A nanobody against a FeoA-like domain, one step at a time

The site on this target, a ferrous iron transporter FeoA-like domain-containing protein from Austwickia, posed a mixed chemical problem. A binder had to cover greasy helix side chains and satisfy the backbone of an exposed strand, with both positive and negative charges close by. All structures and outcomes here came from computational prediction, and nothing was measured in the lab.

Target sequence: MPCSKTPLPLAEMPLGVSHTLDSVTVVDGPRRRLSELGLRPGARLTVLRRTAGGGRIVSVDGSRIALDAQITHQLTGYAREATA

Starting nanobody: DVQLVESGGGLVQPGGSLRLSCAASGRTFSGYEMGWFRQAPGKEREFVVAINWGGSTEDAVSLEGRFTISRDNAKNTVYLQINSLRPEDTAVYYCASSRVQLVGADDYSELFDYWGQGTLVTVSS

The predicted pose of the binder on its target:
Amino acid sequence: MPCSKTPLPLAEMPLGVSHTLDSVTVVDGPRRRLSELGLRPGARLTVLRRTAGGGRIVSVDGSRIALDAQITHQLTGYAREATA
Amino acid sequence: DVQLVESGGGLVQPGGSLRLSCAASGRTFSGYEMGWFRQAPGKEREFVVAINWGGSTEDAVSLEGRFTISRDNAKNTVYLQINSLRPEDTAVYYCASSRVQLVGADDYSELFDYWGQGTLVTVSS
Repeated sequence: MPCSKTPLPLAEMPLGVSHTLDSVTVVDGPRRRLSELGLRPGARLTVLRRTAGGGRIVSVDGSRIALDAQITHQLTGYAREATA
Repeated sequence: DVQLVESGGGLVQPGGSLRLSCAASGRTFSGYEMGWFRQAPGKEREFVVAINWGGSTEDAVSLEGRFTISRDNAKNTVYLQINSLRPEDTAVYYCASSRVQLVGADDYSELFDYWGQGTLVTVSS
């Protein structure tokens, strides 16, 4: 059973469950673009859907961001509790 | 609805350069990711390059930076500059728009909601 203290790669995050981004091991240009779009440690994100090729679409601060498969394995985060 | 119309295609010589235009009619494409795709005869459509509203770009790694996208938001127009043209660049080039921002060199064609009719670029061999 996953818990909020077990970090998950973004590629393994369940759809629709809010997570807090913990680590970013992406390097070079993609790292800079992620930071510009708000994907930094501490950001709240939700995976909205999977894309062909193993990528994901996430929601961050009102924006939708499509991430390729490689990047989804290089971002990890903790689940947020589903509370009102 | 948004309609996208490409122009600027034609016959060019290898090593040449070409600039394609994509004009949006109807609504502005503020907040949209704009992109270019291409489809060579007998092949699947492939991603070329995209640009977000703020000007940050993403391109296909295999194209070696020969394709540069830019946008003029005041004119609702997006451009594709193609340099060092090669016969393998012969294709129909499509402009497309999406409400999703792209990170990474991936084929995101399923994410684009609006597509133009395409403009043919032929590079002589």

Numbering is sequential along each chain, without an antibody scheme. In the starting model, the binder's CDR3 loop lay along the target's strand, its Gln101 and Val103 making backbone hydrogen bonds to target Arg64, Ala66 and Asp68. From CDR2, Glu58 formed a salt bridge with target Arg33. Each step was made on the running best and compared with it.

Step 1 put isoleucine in place of the binder's Arg99, and the variant scored below the starting design. This CDR3 arginine had only grazed target Arg64, yet without it the model could not place the binder reliably. So faint a contact did not explain the loss, though the arginine may have supported the loop. Arg99 stayed.

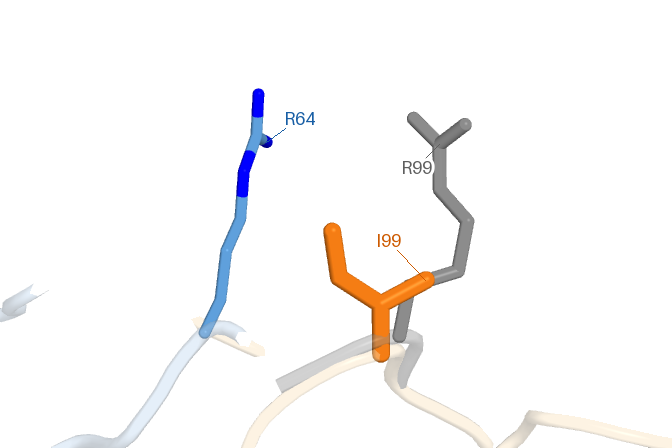
Isoleucine in place of Arg99, overlaid on the earlier pose near target Arg64, with the old side chain gray, the new one orange and target residues blue. Here and below, any dashes link polar atoms that lie close in one sampled model; the text goes by what most predictions agree on, which may be fewer bonds.

Step 2 put lysine in place of the binder's Ala105. The modelled interaction got stronger, and this became the running best. The backbone hydrogen bond from position 105 to target Asp68 remained, while the binder's Asp106 stopped pressing against that same acid. Relief of this repulsion, perhaps helped by the added positive charge, was a plausible cause, although the lysine formed no salt bridge with the target.

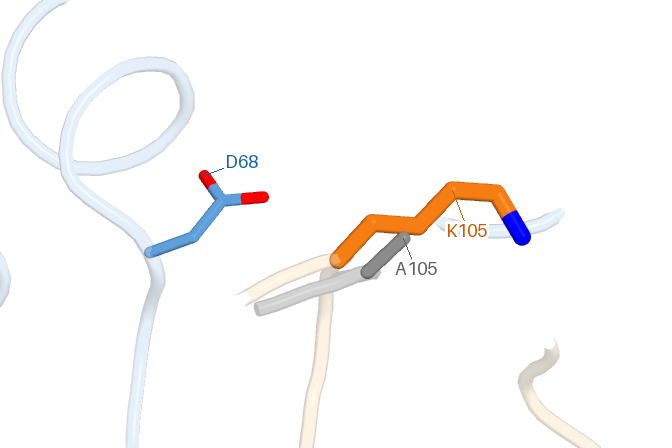
Lysine in place of Ala105, beside target Asp68.

Step 3, histidine in place of the binder's Asp106, scored about level and was not kept. The aspartate had by now been only brushing the target, whereas histidine lay against target Ala66, Leu67 and Asp68 and hydrogen-bonded to the Ala66 backbone. Binder Glu110 and Leu111 gained packing too, but Tyr108 lost its hold on Ala66 and Asp68. The gains and losses apparently cancelled.

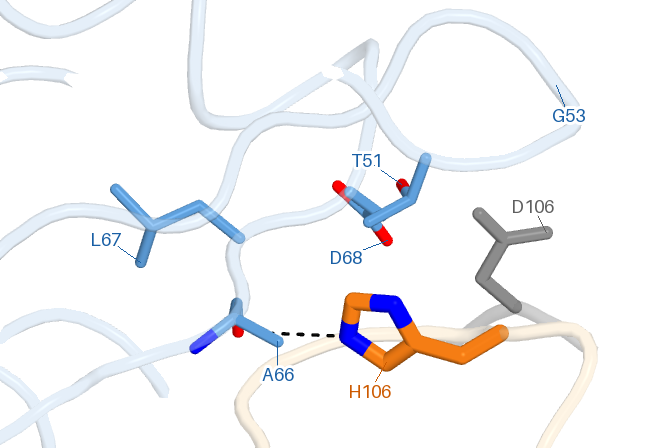
Histidine in place of Asp106, with target Thr51, Gly53, Ala66, Leu67 and Asp68.

Step 4 put alanine in place of the binder's Val103, and it scored far below the running best. Valine had nestled among target Pro30, Arg33, Leu34, Leu67 and Ile71 while its backbone paired with the strand. Alanine gave no dependable pose, probably because a lone methyl group left this largely hydrophobic pocket underfilled. Valine was retained.

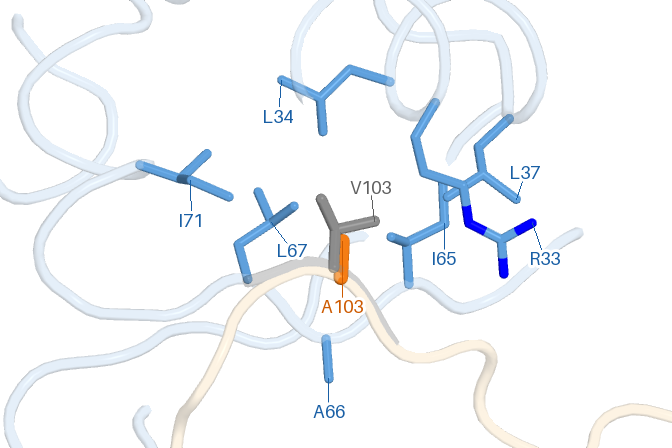
Alanine in place of Val103, among target residues including Leu34, Leu67 and Ile71.

With tryptophan in place of the binder's Tyr108 in step 5, the modelled interaction got stronger, and the mutation was carried forward. Tyrosine had rested on target Ala66 and hydrogen-bonded to the backbone of Asp68. Tryptophan gave up that bond but spread across Ala66, Leu67 and Asp68, which suggested that a broad ring was worth more here than the polar contact.

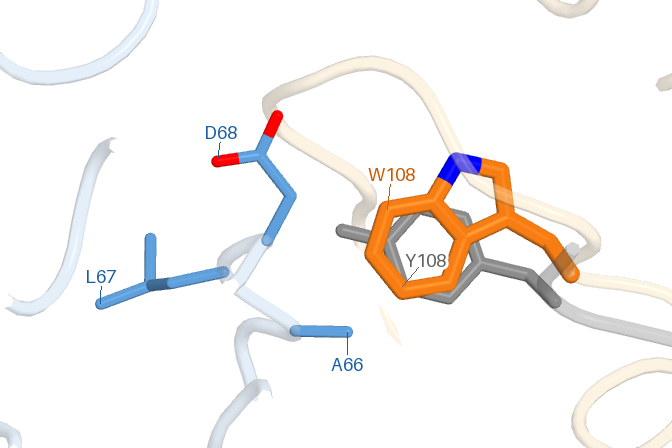
Tryptophan in place of Tyr108, against target Ala66, Leu67 and Asp68.

Step 6 put aspartate in place of the binder's Gln101 and left the score essentially unchanged, so glutamine stayed. Both residues leaned on target Leu37 and made backbone hydrogen bonds with Arg64 and Ala66, bonds that need no particular side chain. A new hydrogen bond from binder Ser56 to target Arg33 brought no clear benefit.

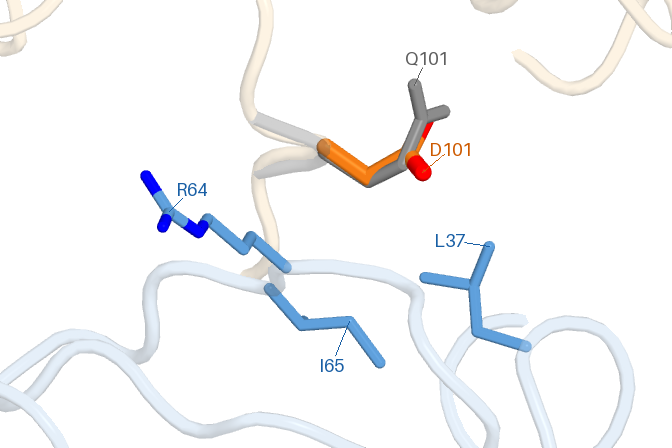
Aspartate in place of Gln101, with target Leu37, Arg64 and Ile65.

Step 7, arginine in place of the binder's Gly104, scored far below the running best and was dropped. Glycine had only skimmed target Asp68 and Ile71, and the variant had no trustworthy pose. An acid nearby might seem to invite arginine, but the loop may have needed glycine's small size or backbone freedom.

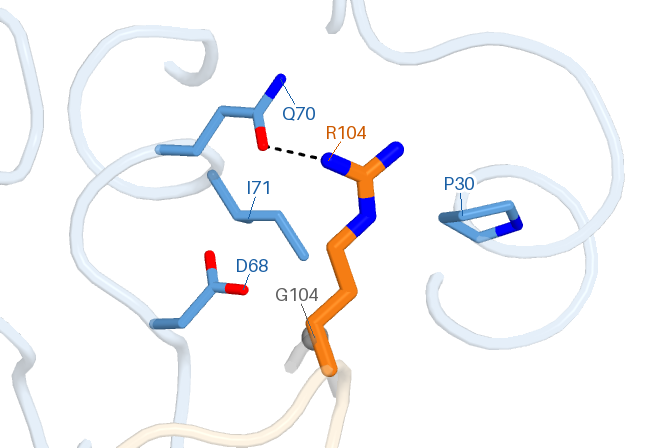
Arginine in place of Gly104, near target Pro30, Asp68, Gln70 and Ile71.

Step 8 put tyrosine in place of the binder's Val100, with little change in the modelled interaction. Valine had covered target Arg64, Ile65 and Ala66. The ring kept Arg64 and reached Ile57, while binder Gln101 took over the contact with Ile65. This looked like an even exchange, and valine remained.

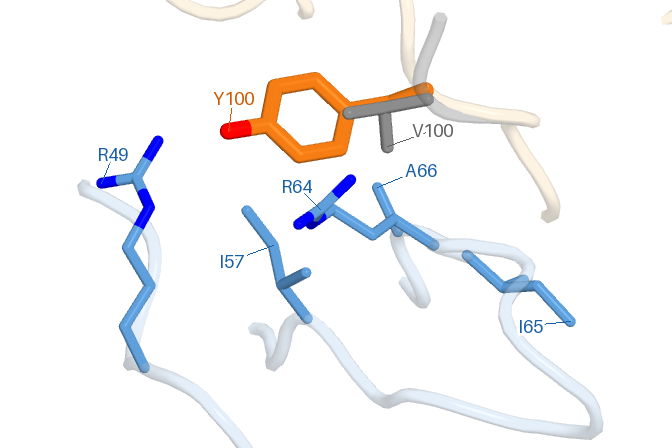
Tyrosine in place of Val100, with target Arg49, Ile57, Arg64, Ile65 and Ala66.

In step 9, proline in place of the binder's Gly104 made the modelled interaction much weaker and was discarded. The light contact with target Asp68 and Ile71 again gave way to an uncertain pose. Proline and arginine have little in common, but both add bulk and restrict the backbone, which supported the idea that glycine itself mattered.

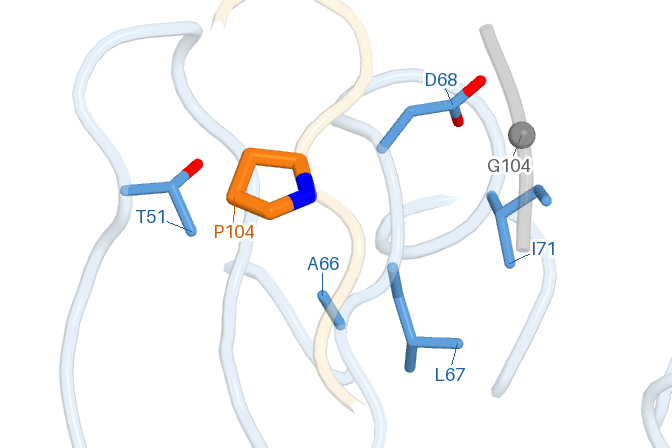
Proline in place of Gly104, overlaid on the earlier pose near target Asp68 and Ile71.

Step 10 put lysine in place of the binder's Val103 and scored far below the running best, which stood. The model no longer settled on a pose. Lysine would have brought a long, charged side chain among target Leu34, Leu67 and Ile71, where burying it should be costly. Taken with alanine, this suggested that the pocket needed both the right size and a nonpolar surface.

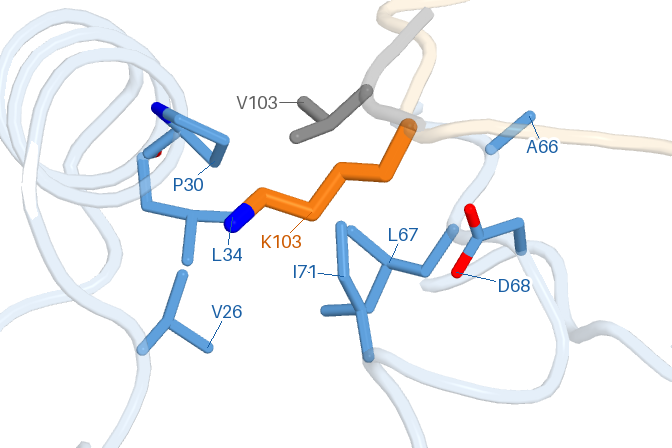
Lysine in place of Val103, overlaid on the earlier pose among target residues including Leu34, Leu67 and Ile71.

Step 11, isoleucine in place of the binder's Leu111, scored above the running best and replaced it. Leucine had touched target Ile57, whereas isoleucine sat against Ala66. Elsewhere, binder Ser56 gained a hydrogen bond to target Arg33, and Val103 regained an intermittent contact with target Pro30. Branching closer to the backbone may have seated the loop more snugly on the strand.

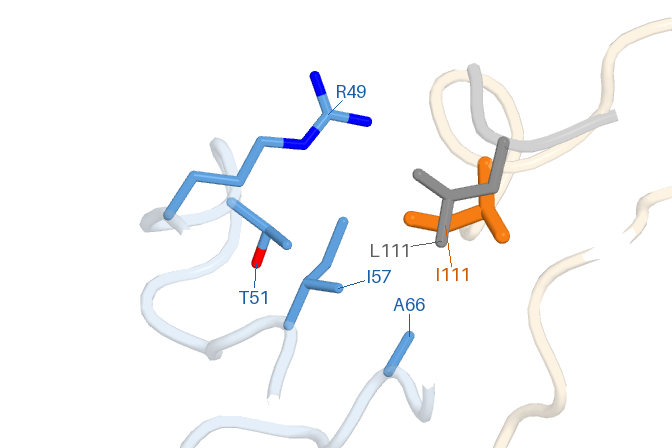
Isoleucine in place of Leu111, with target Arg49, Thr51, Ile57 and Ala66.

Step 12 put glutamate in place of the binder's Gln101 and glycine in place of its Leu102. The modelled interaction got much weaker, and neither was kept. These residues had supplied backbone hydrogen bonds to target Arg64, Ala66 and Arg33, and the variant could not be placed with confidence. Glycine may have loosened the segment, but the two mutations were not tested separately.

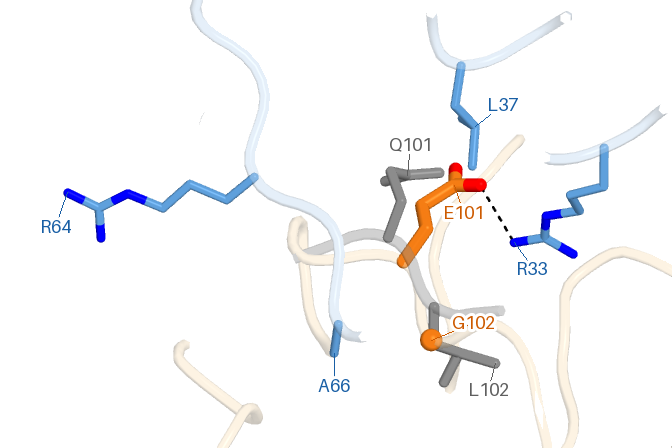
Glutamate in place of Gln101 and glycine in place of Leu102, near target Arg33, Leu37, Arg64 and Ala66.

Step 13 put aspartate in place of the binder's Glu33, in CDR1, and scored far below the running best, so glutamate stayed. Either acid formed a salt bridge with target Arg33, but binder Ser56 lost its hydrogen bond to that arginine. The shorter acid may have held the arginine in a poorer position, though the contacts hardly accounted for so large a drop.

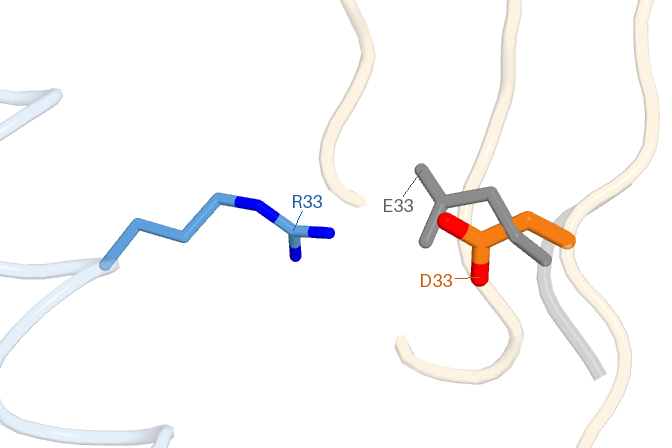
Aspartate in place of binder Glu33, facing target Arg33.

Step 14 again put aspartate in place of the binder's Gln101, and it scored on a par with the running best. The contact with target Leu37 and the backbone bonds to the strand persisted, while binder Asn52 slipped off target Arg33. The mutation had now been neutral in two backgrounds and was left out.

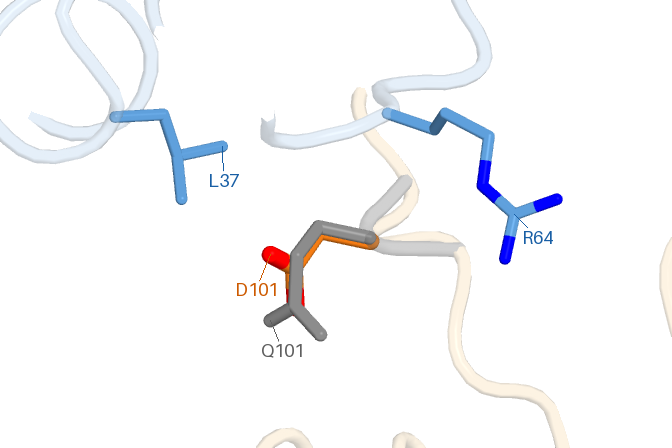
Aspartate in place of Gln101, with target Leu37 and Arg64.

Step 15 put methionine in place of the binder's Ser56 and isoleucine in place of its Leu102. The pair scored above the running best, and both were carried forward. Each position kept its backbone hydrogen bond to target Arg33. Methionine still lay against that arginine but lacked serine's additional hydrogen bond, and binder Val103 lost touch with target Pro30. Better nonpolar cover or a stiffer loop might have helped, but the contacts showed no clear cause, and neither mutation could be credited alone.

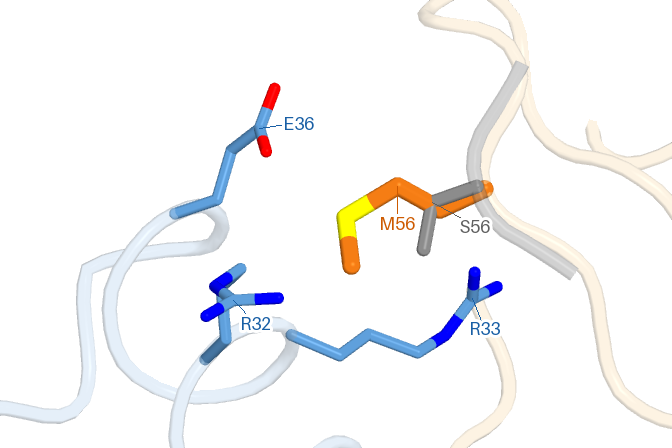
Methionine in place of Ser56, near target Arg32, Arg33 and Glu36.

Step 16 put serine in place of the binder's Met56 and valine in place of its Lys105. The modelled interaction became much weaker, and both were rejected. Serine made no lasting target contact, and valine lost the backbone hydrogen bond to target Asp68. Binder Val103 also lost its bond to Asp68, and Trp108 came off Ala66 and Leu67, although Val100 reached Ile57. The damage around Asp68 hinted at the valine, but the two effects could not be separated.

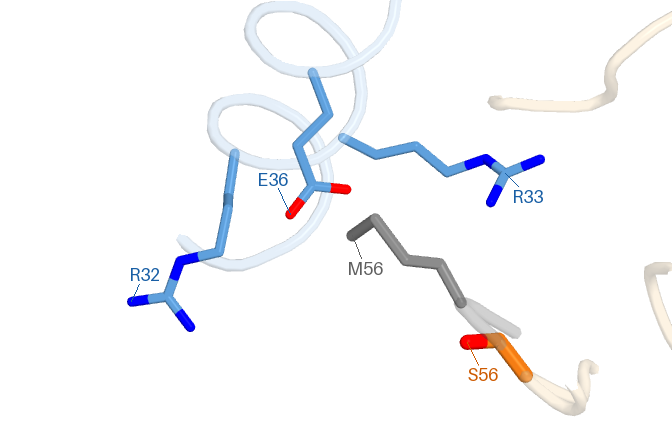
Serine in place of Met56, near target Arg32, Arg33 and Glu36.

The best design overall came from step 15 and carried Met56, Ile102, Lys105, Trp108 and Ile111. It scored far above the start, with a confidently predicted interface.

Final nanobody: DVQLVESGGGLVQPGGSLRLSCAASGRTFSGYEMGWFRQAPGKEREFVVAINWGGMTEDAVSLEGRFTISRDNAKNTVYLQINSLRPEDTAVYYCASSRVQIVGKDDWSEIFDYWGQGTLVTVSS

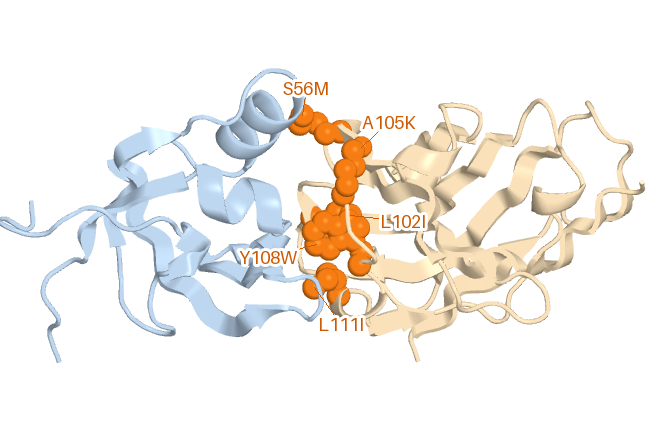
The final complex, with the target pale blue, the binder pale orange and the side chains that differ from the start as orange spheres.

For this target, the predictions favored a CDR3 whose backbone paired with target Arg64, Ala66 and Asp68 through binder positions 101, 103 and 105. They favored compact, nonpolar valine at 103 in the pocket of target Leu34, Leu67 and Ile71, followed by glycine at 104 and lysine at 105. A broad aromatic at 108 and a branched hydrophobe at 111 suited the strand surface around target Ala66. Target Arg33 was best met by binder Glu33 and Glu58, with Met56 and Ile102 favored as a pair. Positions 100, 101 and 106 tolerated the single mutations tried. The predictions argued against shrinking or charging Val103, replacing Gly104, trading Arg99 for a hydrophobe or shortening Glu33, and probably against crowding target Asp68 with another acid.